User: The target is an N-acetyltransferase.

Target sequence: MRAFFLKTDRLGFSTWQTTDINLANSLWGEPAVTKFISANGLFSKEQVHDRLNKEIKSDQQYNVQYWPLFELKTNKHIGCCGLHPYDLDKKTYEIGFHLKSAYWGNGYATEAATAVIRYAFDQLKSKNLFAGHNPKNVASKNLLLKLGFKYSHDEFYEPTGLNHPSYFYK

Starting minibinder: MKLSPKLKDFVKEAVEVHRDFFKNNPHFGKAEIVIKVDGEEYDLTAFIDPETGEVYAVEVENEDGETVIWYPSDQ

Here is the predicted structure of the unmutated complex.
């Protein structure tokens, strides 16, 4: 059983470990998950390994990452949701989430993101949150608007090579 | 308040199994672990020293429904 530092009604948040490569592969190795977050819509095994290491390093450097999410009832890994630094001088974090396609349509992304927003303001004393999405990702757009994010500008996102609509939450 | 010797052994094991999580994330201050002993689930709350990452206390409801705090420094 994993240790959780944050829980919702159905979800637990843990931290990525170097031994989690199989969980990382099941998430970022799924084409449906990576469709909107890379230039060709895919992650190689090496890119998955690099992504896992980047999340672990982010936690070590900044005390934040896109934390692995678990369904409490089944103890199954369903994806990730969390924070990356965006502009620490302005106490602004980027929020993000990736769910395995088997868990879409259950309100899990909304539930997880709502908890992360609260954690960012209550525990990290964040002033703002930033989010962006691939311009073709209508589901992410709709979720960000439902959460109360407000459109700000388009921002170039190097991993896709596209300008991503970008939003702030205060 | 008392932990049975069996429940205490499982609590000690859970803290040791998660040692790297606590050491790497002292800033969380606490974390929750579910253990299963004789088919019964127990929710542990481990309290983490924010400077060292050491677990200094574990809160659990024992077999009698009583809240007990175990200190790893106890024998």
């Amino acid at each position: 059983m994993r240790a959780f530092f944050l829980k919702t009604d159905r979800l637990g948040f843990s931290t990525w470990q170097t031994t989690d490569i199989n969980l990382a592969n099941s998430l970022w190795g799924e084409p449906a998950v990576t469709k909107f977050i890379s230039a060709n819509g895919l992650f190689s095994k090496e890119q998955v390994h690099d992504r896992l290491n980047k999340e672990i390093k982010s936690d070590q450097q900044y005390n934040v990452q896109y934390w692995p999410l678990f369904e409490l009832k089944t103890n199954k890994h369903i994806g990730c949701c969390g924070l990356h630094p965006y502009d620490l001088d302005k106490k602004t974090y980027e929020i993000g989430f990736h769910l395995k396609s088997a868990y879409w349509g259950n309100g899990y992304a909304t539930e997880a993101a709502t908890a992360v927003i609260r954690y960012a303001f209550d525990q990290l004393k964040s002033k703002n949150l930033f989010a962006g999405h691939n311009p073709k990702n209508v589901a992410s757009k709709n979720l960000l608007l439902k959460l109360g994010f407000k459109y700000s500008h388009d921002e170039f996102y190097e991993p896709t090579g596209l300008n991503h609509p970008s939003y702030f939450y205060k | 308040m008392k932990l049975s010797p069996k429940l205490k052994d499982f609590v000690k094991e859970a803290v040791e199994v998660h040692r790297d999580f606590f050491k790497n994330n002292p800033h969380f201050g606490k974390a929750e672990i579910v253990i299963k002993v004789d088919g019964e689930e127990y929710d542990l709350t481990a309290f983490i020293d924010p400077e060292t990452g050491e677990v200094y206390a574990v809160e659990v409801e024992n077999e009698d429904g009583e809240t007990v705090i175990w200190y790893p420094s106890d024998q």

All structures and binding changes here are computed, not measured in the lab.

Is the H27→R candidate a poorer binder than the starting design?

Expert: Yes, it is predicted to be poorer. The binder's H27 sits in a loop and rests against target N63. With arginine, the model cannot place the binder reliably, so the new contacts are unknown. A long, charged side chain may fit less well than the compact ring.

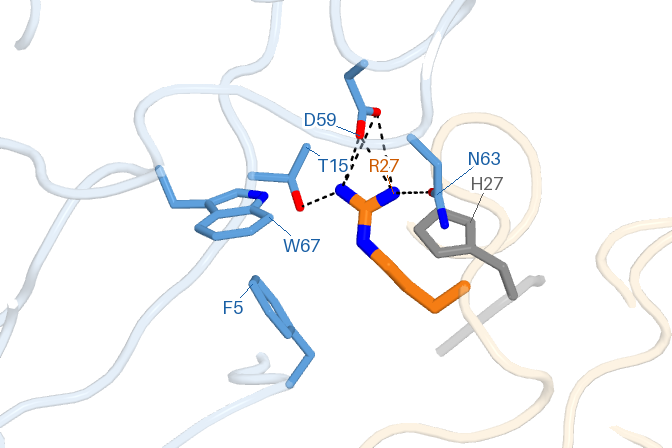
H27→R near target D59 and N63, with the old side chain gray, the new one orange and target residues blue. Each close-up shows one of several predicted models, with close polar atoms joined by dashes; the text counts only contacts that most of the models share.

User: Is A31→L expected to increase affinity?

Expert: No, a decrease is expected. A31, in the binder's first strand, only grazes target A3 and F4. Leucine yields no dependable pose, perhaps because there is little room for its bulk.

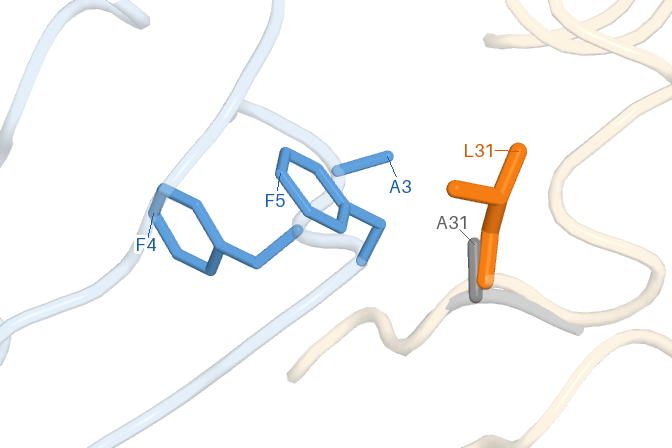
A31→L beside target A3, F4 and F5.

User: Does F21→L hurt or help binding?

Expert: It hurts badly in the prediction. F21, on the binder's first helix, lies against target A3 and T15, and the leucine complex is too uncertain to read. Leucine is also hydrophobic, so its shorter, branched shape may be the problem.

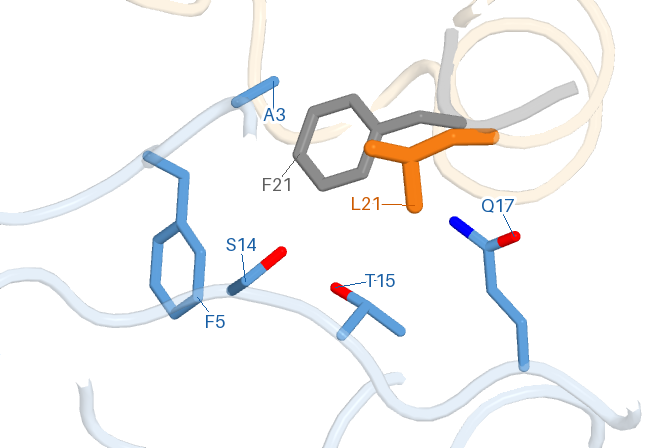
F21→L with target A3, F5 and T15.

User: Should F21→R go into affinity maturation?

Expert: No, it seems to undermine predicted binding severely. Again no reliable pose emerges. Arginine has length, but it probably brings a charge to where the ring made nonpolar contact with target A3 and T15.

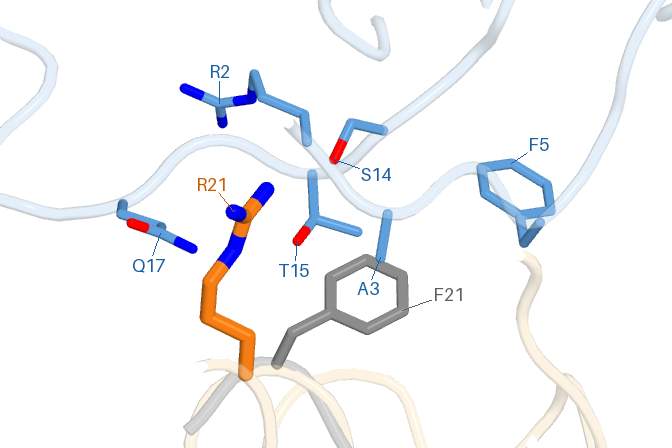
F21→R laid onto the earlier design's pose, near target R2, A3 and T15.

User: What is the effect of F28→H?

Expert: Negative, as modelled. The binder's loop residue F28 nestles against target F5 and T15, whereas histidine leaves the binding mode unresolved. A smaller, more polar ring is plausibly a poor partner for the target's phenylalanine.

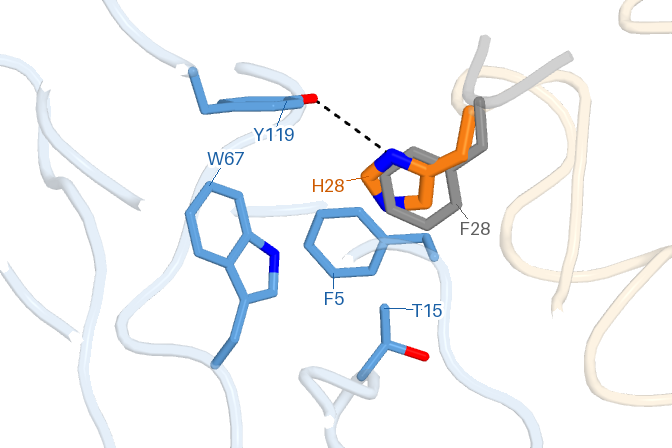
F28→H near target F5, T15 and Y119.

User: Does E32→Q make a poorer binder?

Expert: Yes, a poorer one is predicted. E32, in the binder's first strand, forms a backbone-to-backbone hydrogen bond with target F4, and both touches and makes a salt bridge with target K7. The glutamine pose is uncertain, but this mutation presumably gives up the charge pairing with nothing to replace it.

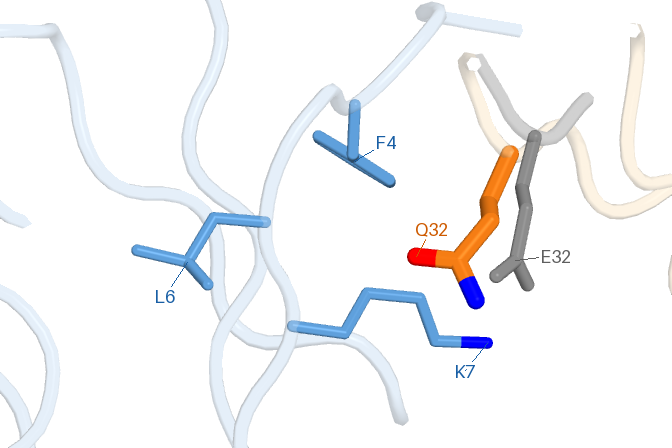
E32→Q beside target F4 and K7.

User: Should we expect higher affinity from N25→Y?

Expert: No, a large drop is expected. The binder's loop residue N25 just brushes target T15 and D59, and tyrosine gives no trustworthy complex. Such light contacts do not explain the size of the loss, though the large ring might crowd the loop.

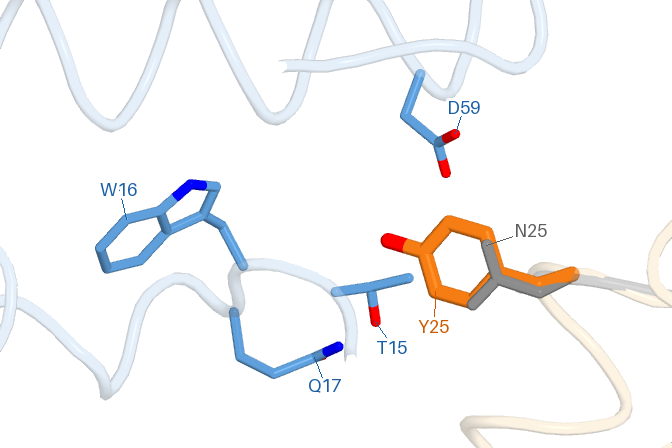
N25→Y near target T15 and D59.

User: Does E32→F help or hurt?

Expert: It helps greatly in the prediction, and this candidate becomes the incumbent. The salt bridge to target K7 goes, but F32 keeps the backbone hydrogen bond to F4 and lies against F4, F5 and K7. Packing on aromatic residues, and perhaps on lysine's hydrocarbon stem, seems to more than repay the lost charge. Glutamine offers no comparable surface.

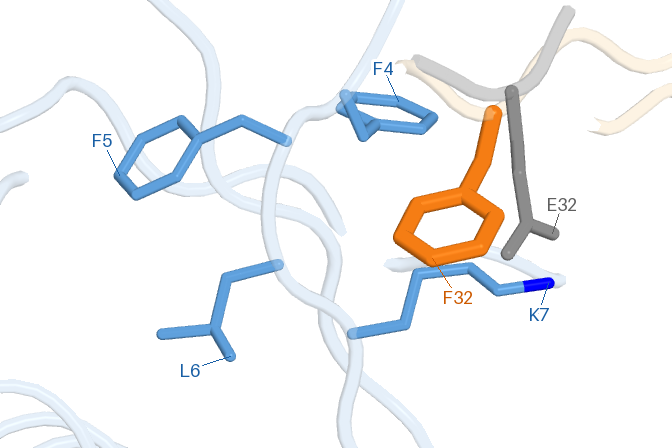
E32→F with target F4, F5 and K7.

User: Does F21→M belong in the maturation round?

Expert: Yes, it seems to boost predicted binding, so it joins F32 in the incumbent. Methionine keeps phenylalanine's contacts with target A3 and T15 and adds F5 and S14. Flexible, unbranched and uncharged, it may follow this surface better than leucine or arginine, though those were tried alongside E32.

Elsewhere, binder F22 now meets target A3, the backbone of binder N24 hydrogen-bonds to target N63, and binder N25 hydrogen-bonds to target D59. Binder F32 loses its packing against F4 and F5, so the gain may reflect a resettling of the whole interface.

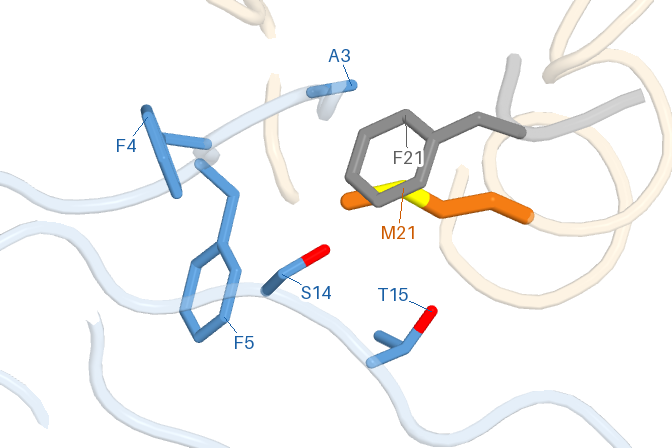
F21→M among target A3, F5, S14 and T15.

User: How would you sum up F28→G?

Expert: Strongly negative, by prediction. Glycine gives up the ring's contacts with target F5 and T15 and only skims Q123. Binder N24 loses its backbone bond to target N63, and binder H27 loses both its contact with N63 and a hydrogen bond to target Y119. This suggests that F28 also steadies the surrounding loop.

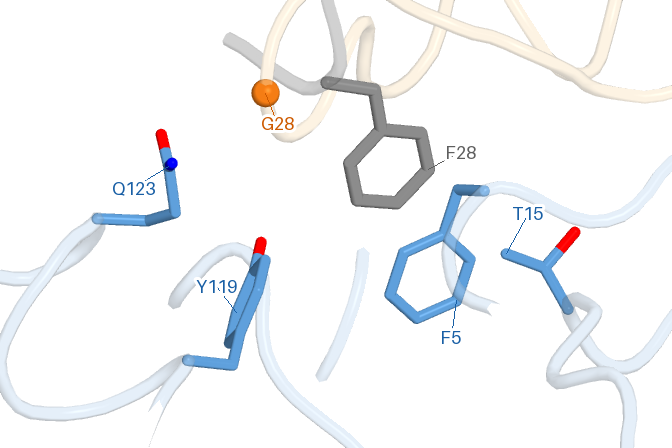
F28→G with target F5, T15, Y119 and Q123.

User: Is the F28→M candidate poorer than the incumbent?

Expert: Yes, it is predicted to bind far more weakly. Methionine still reaches target F5 but misses T15. Binder F32 regains contact with F5, while binder F22 loses target A3. Taken with histidine and glycine, this suggests that position 28 needs a broad, nonpolar ring.

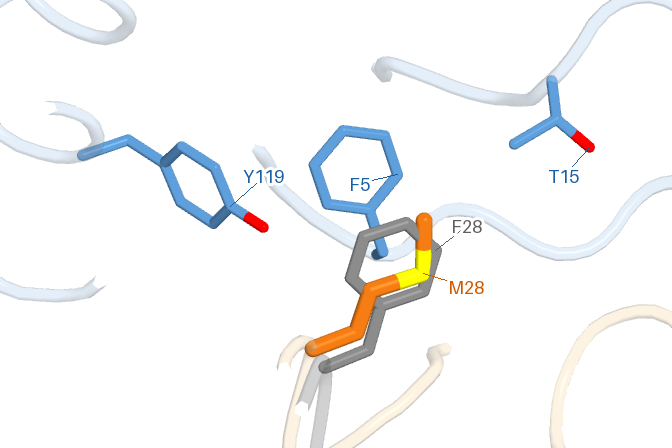
F28→M near target F5 and T15.

User: Is I35→Q expected to raise affinity?

Expert: No, essentially no change is expected, and the incumbent stays. I35, in the binder's first strand, touches target M1, whereas glutamine makes no lasting contact. That touch at the end of the target chain apparently contributes little.

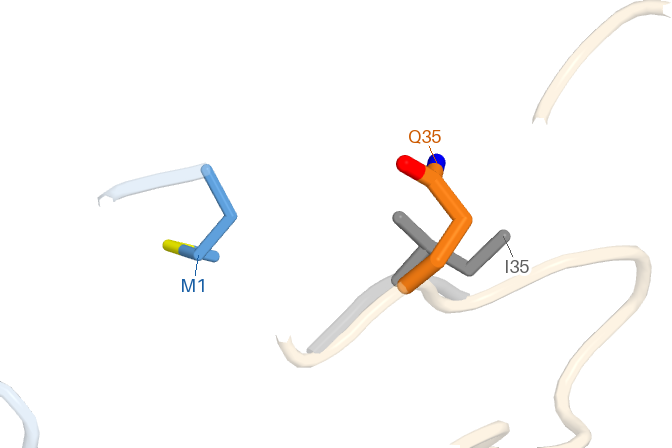
I35→Q beside target M1.

User: Would I33→Y hurt or help?

Expert: It is predicted to hurt. I33, on the same binder strand, sits against target A3. Tyrosine keeps that contact and adds M1, and binder H18 gains a hydrogen bond to the backbone of A3. However, binder F22 loses its contact with A3, so the larger ring may be displacing a useful neighbor.

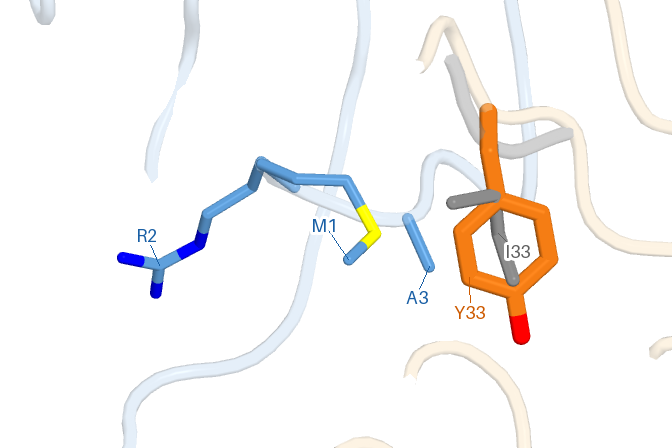
I33→Y with target M1, R2 and A3.

User: Should I33→W go into maturation?

Expert: No, it seems to undermine predicted binding heavily. Tryptophan touches target R2 as well as isoleucine's partner, A3. As with tyrosine, binder H18 gains the bond to A3's backbone and binder F22 loses A3. The bigger ring does more damage, which is consistent with crowding.

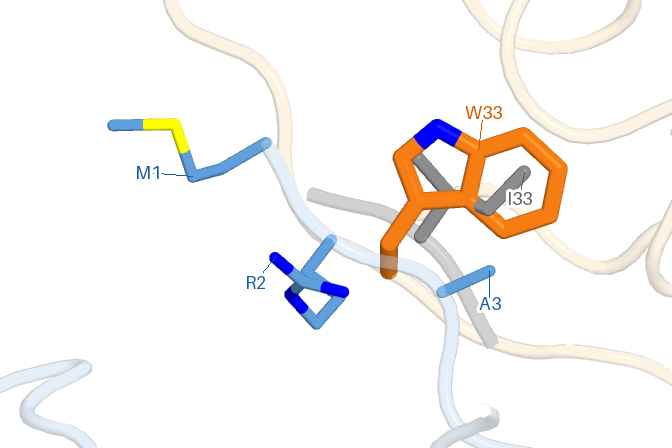
I33→W with target M1, R2 and A3.

User: What does M21→A do to binding?

Expert: Negative is the prediction. Where methionine spans target A3, F5, S14 and T15, alanine scarcely reaches F5. Binder F22 trades A3 for F5, and binder N25 settles against F5 and T15, perhaps partly filling the gap. The hydrogen bonds from binder N24 to target N63 and from binder H27 to target Y119 disappear. Methionine's reach appears to matter.

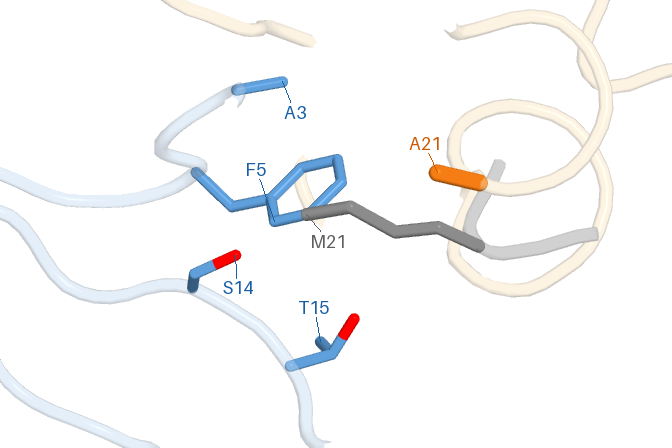
M21→A among target A3, F5, S14 and T15.

User: Is the V34→F candidate a poorer binder than the incumbent?

Expert: No, it is predicted to be better, and it becomes the incumbent. V34, in the binder's first strand, makes only glancing contact with target M1. Phenylalanine instead lies against target F4, probably adding useful aromatic packing.

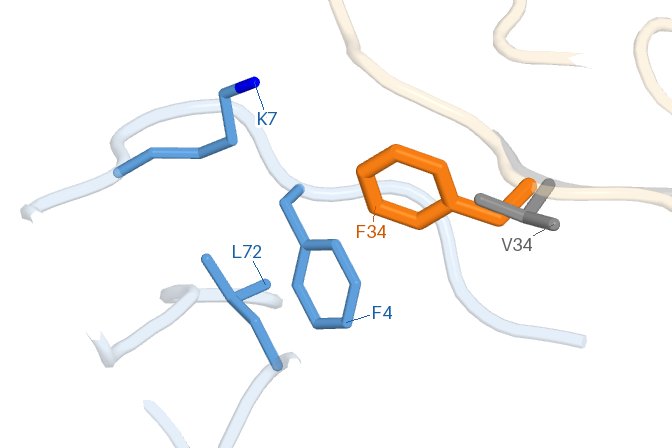
V34→F near target F4, K7 and L72.

User: Which design is best overall?

Expert: The one carrying F21→M/E32→F/V34→F. It is predicted to bind far better than the starting design, and its interface is modelled with confidence.

Final sequence: MKLSPKLKDFVKEAVEVHRDMFKNNPHFGKAFIFIKVDGEEYDLTAFIDPETGEVYAVEVENEDGETVIWYPSDQ

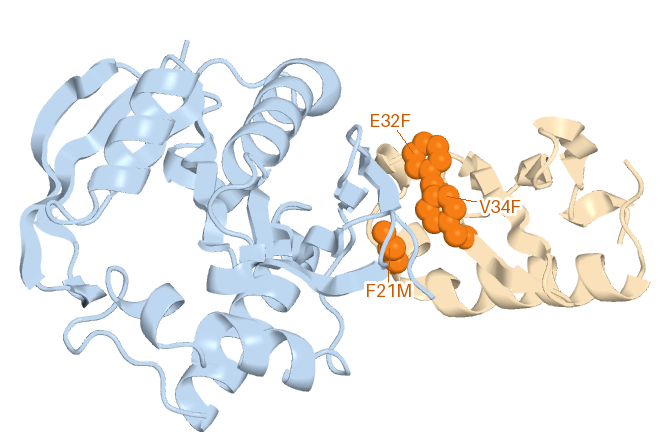
The final complex, with the target pale blue, the binder pale orange and the side chains that differ from the start as orange spheres.

User: What does this target want from a binder?

Expert: The predictions favor nonpolar coverage of the target's N-terminal stretch and nearby T15. On the binder's strand, that means phenylalanine at 32, touching target K7 and bonded through its backbone to F4, and phenylalanine at 34, against F4. Between them, the compact I33 covers target M1 and A3.

On the binder's helix, the flexible M21 reaches target A3, F5 and T15, while A14 meets M1, H18 meets R2 and A3, and F22 meets A3. In the loop, phenylalanine is preferred at 28, against target F5 and T15. Polar binder residues complete the site: N24 hydrogen-bonds to target D59 and N63, N25 to D59, and H27 to Y119.

The predictions disfavor leucine, arginine or alanine at binder position 21, and histidine, glycine or methionine at 28. They also argue against glutamine at 32 and against added bulk in the form of tyrosine at 25, arginine at 27, leucine at 31, or tyrosine or tryptophan at 33. Position 35 tolerates glutamine. Aromatic rings seem to pay off beside target F4, but not where they may crowd existing contacts.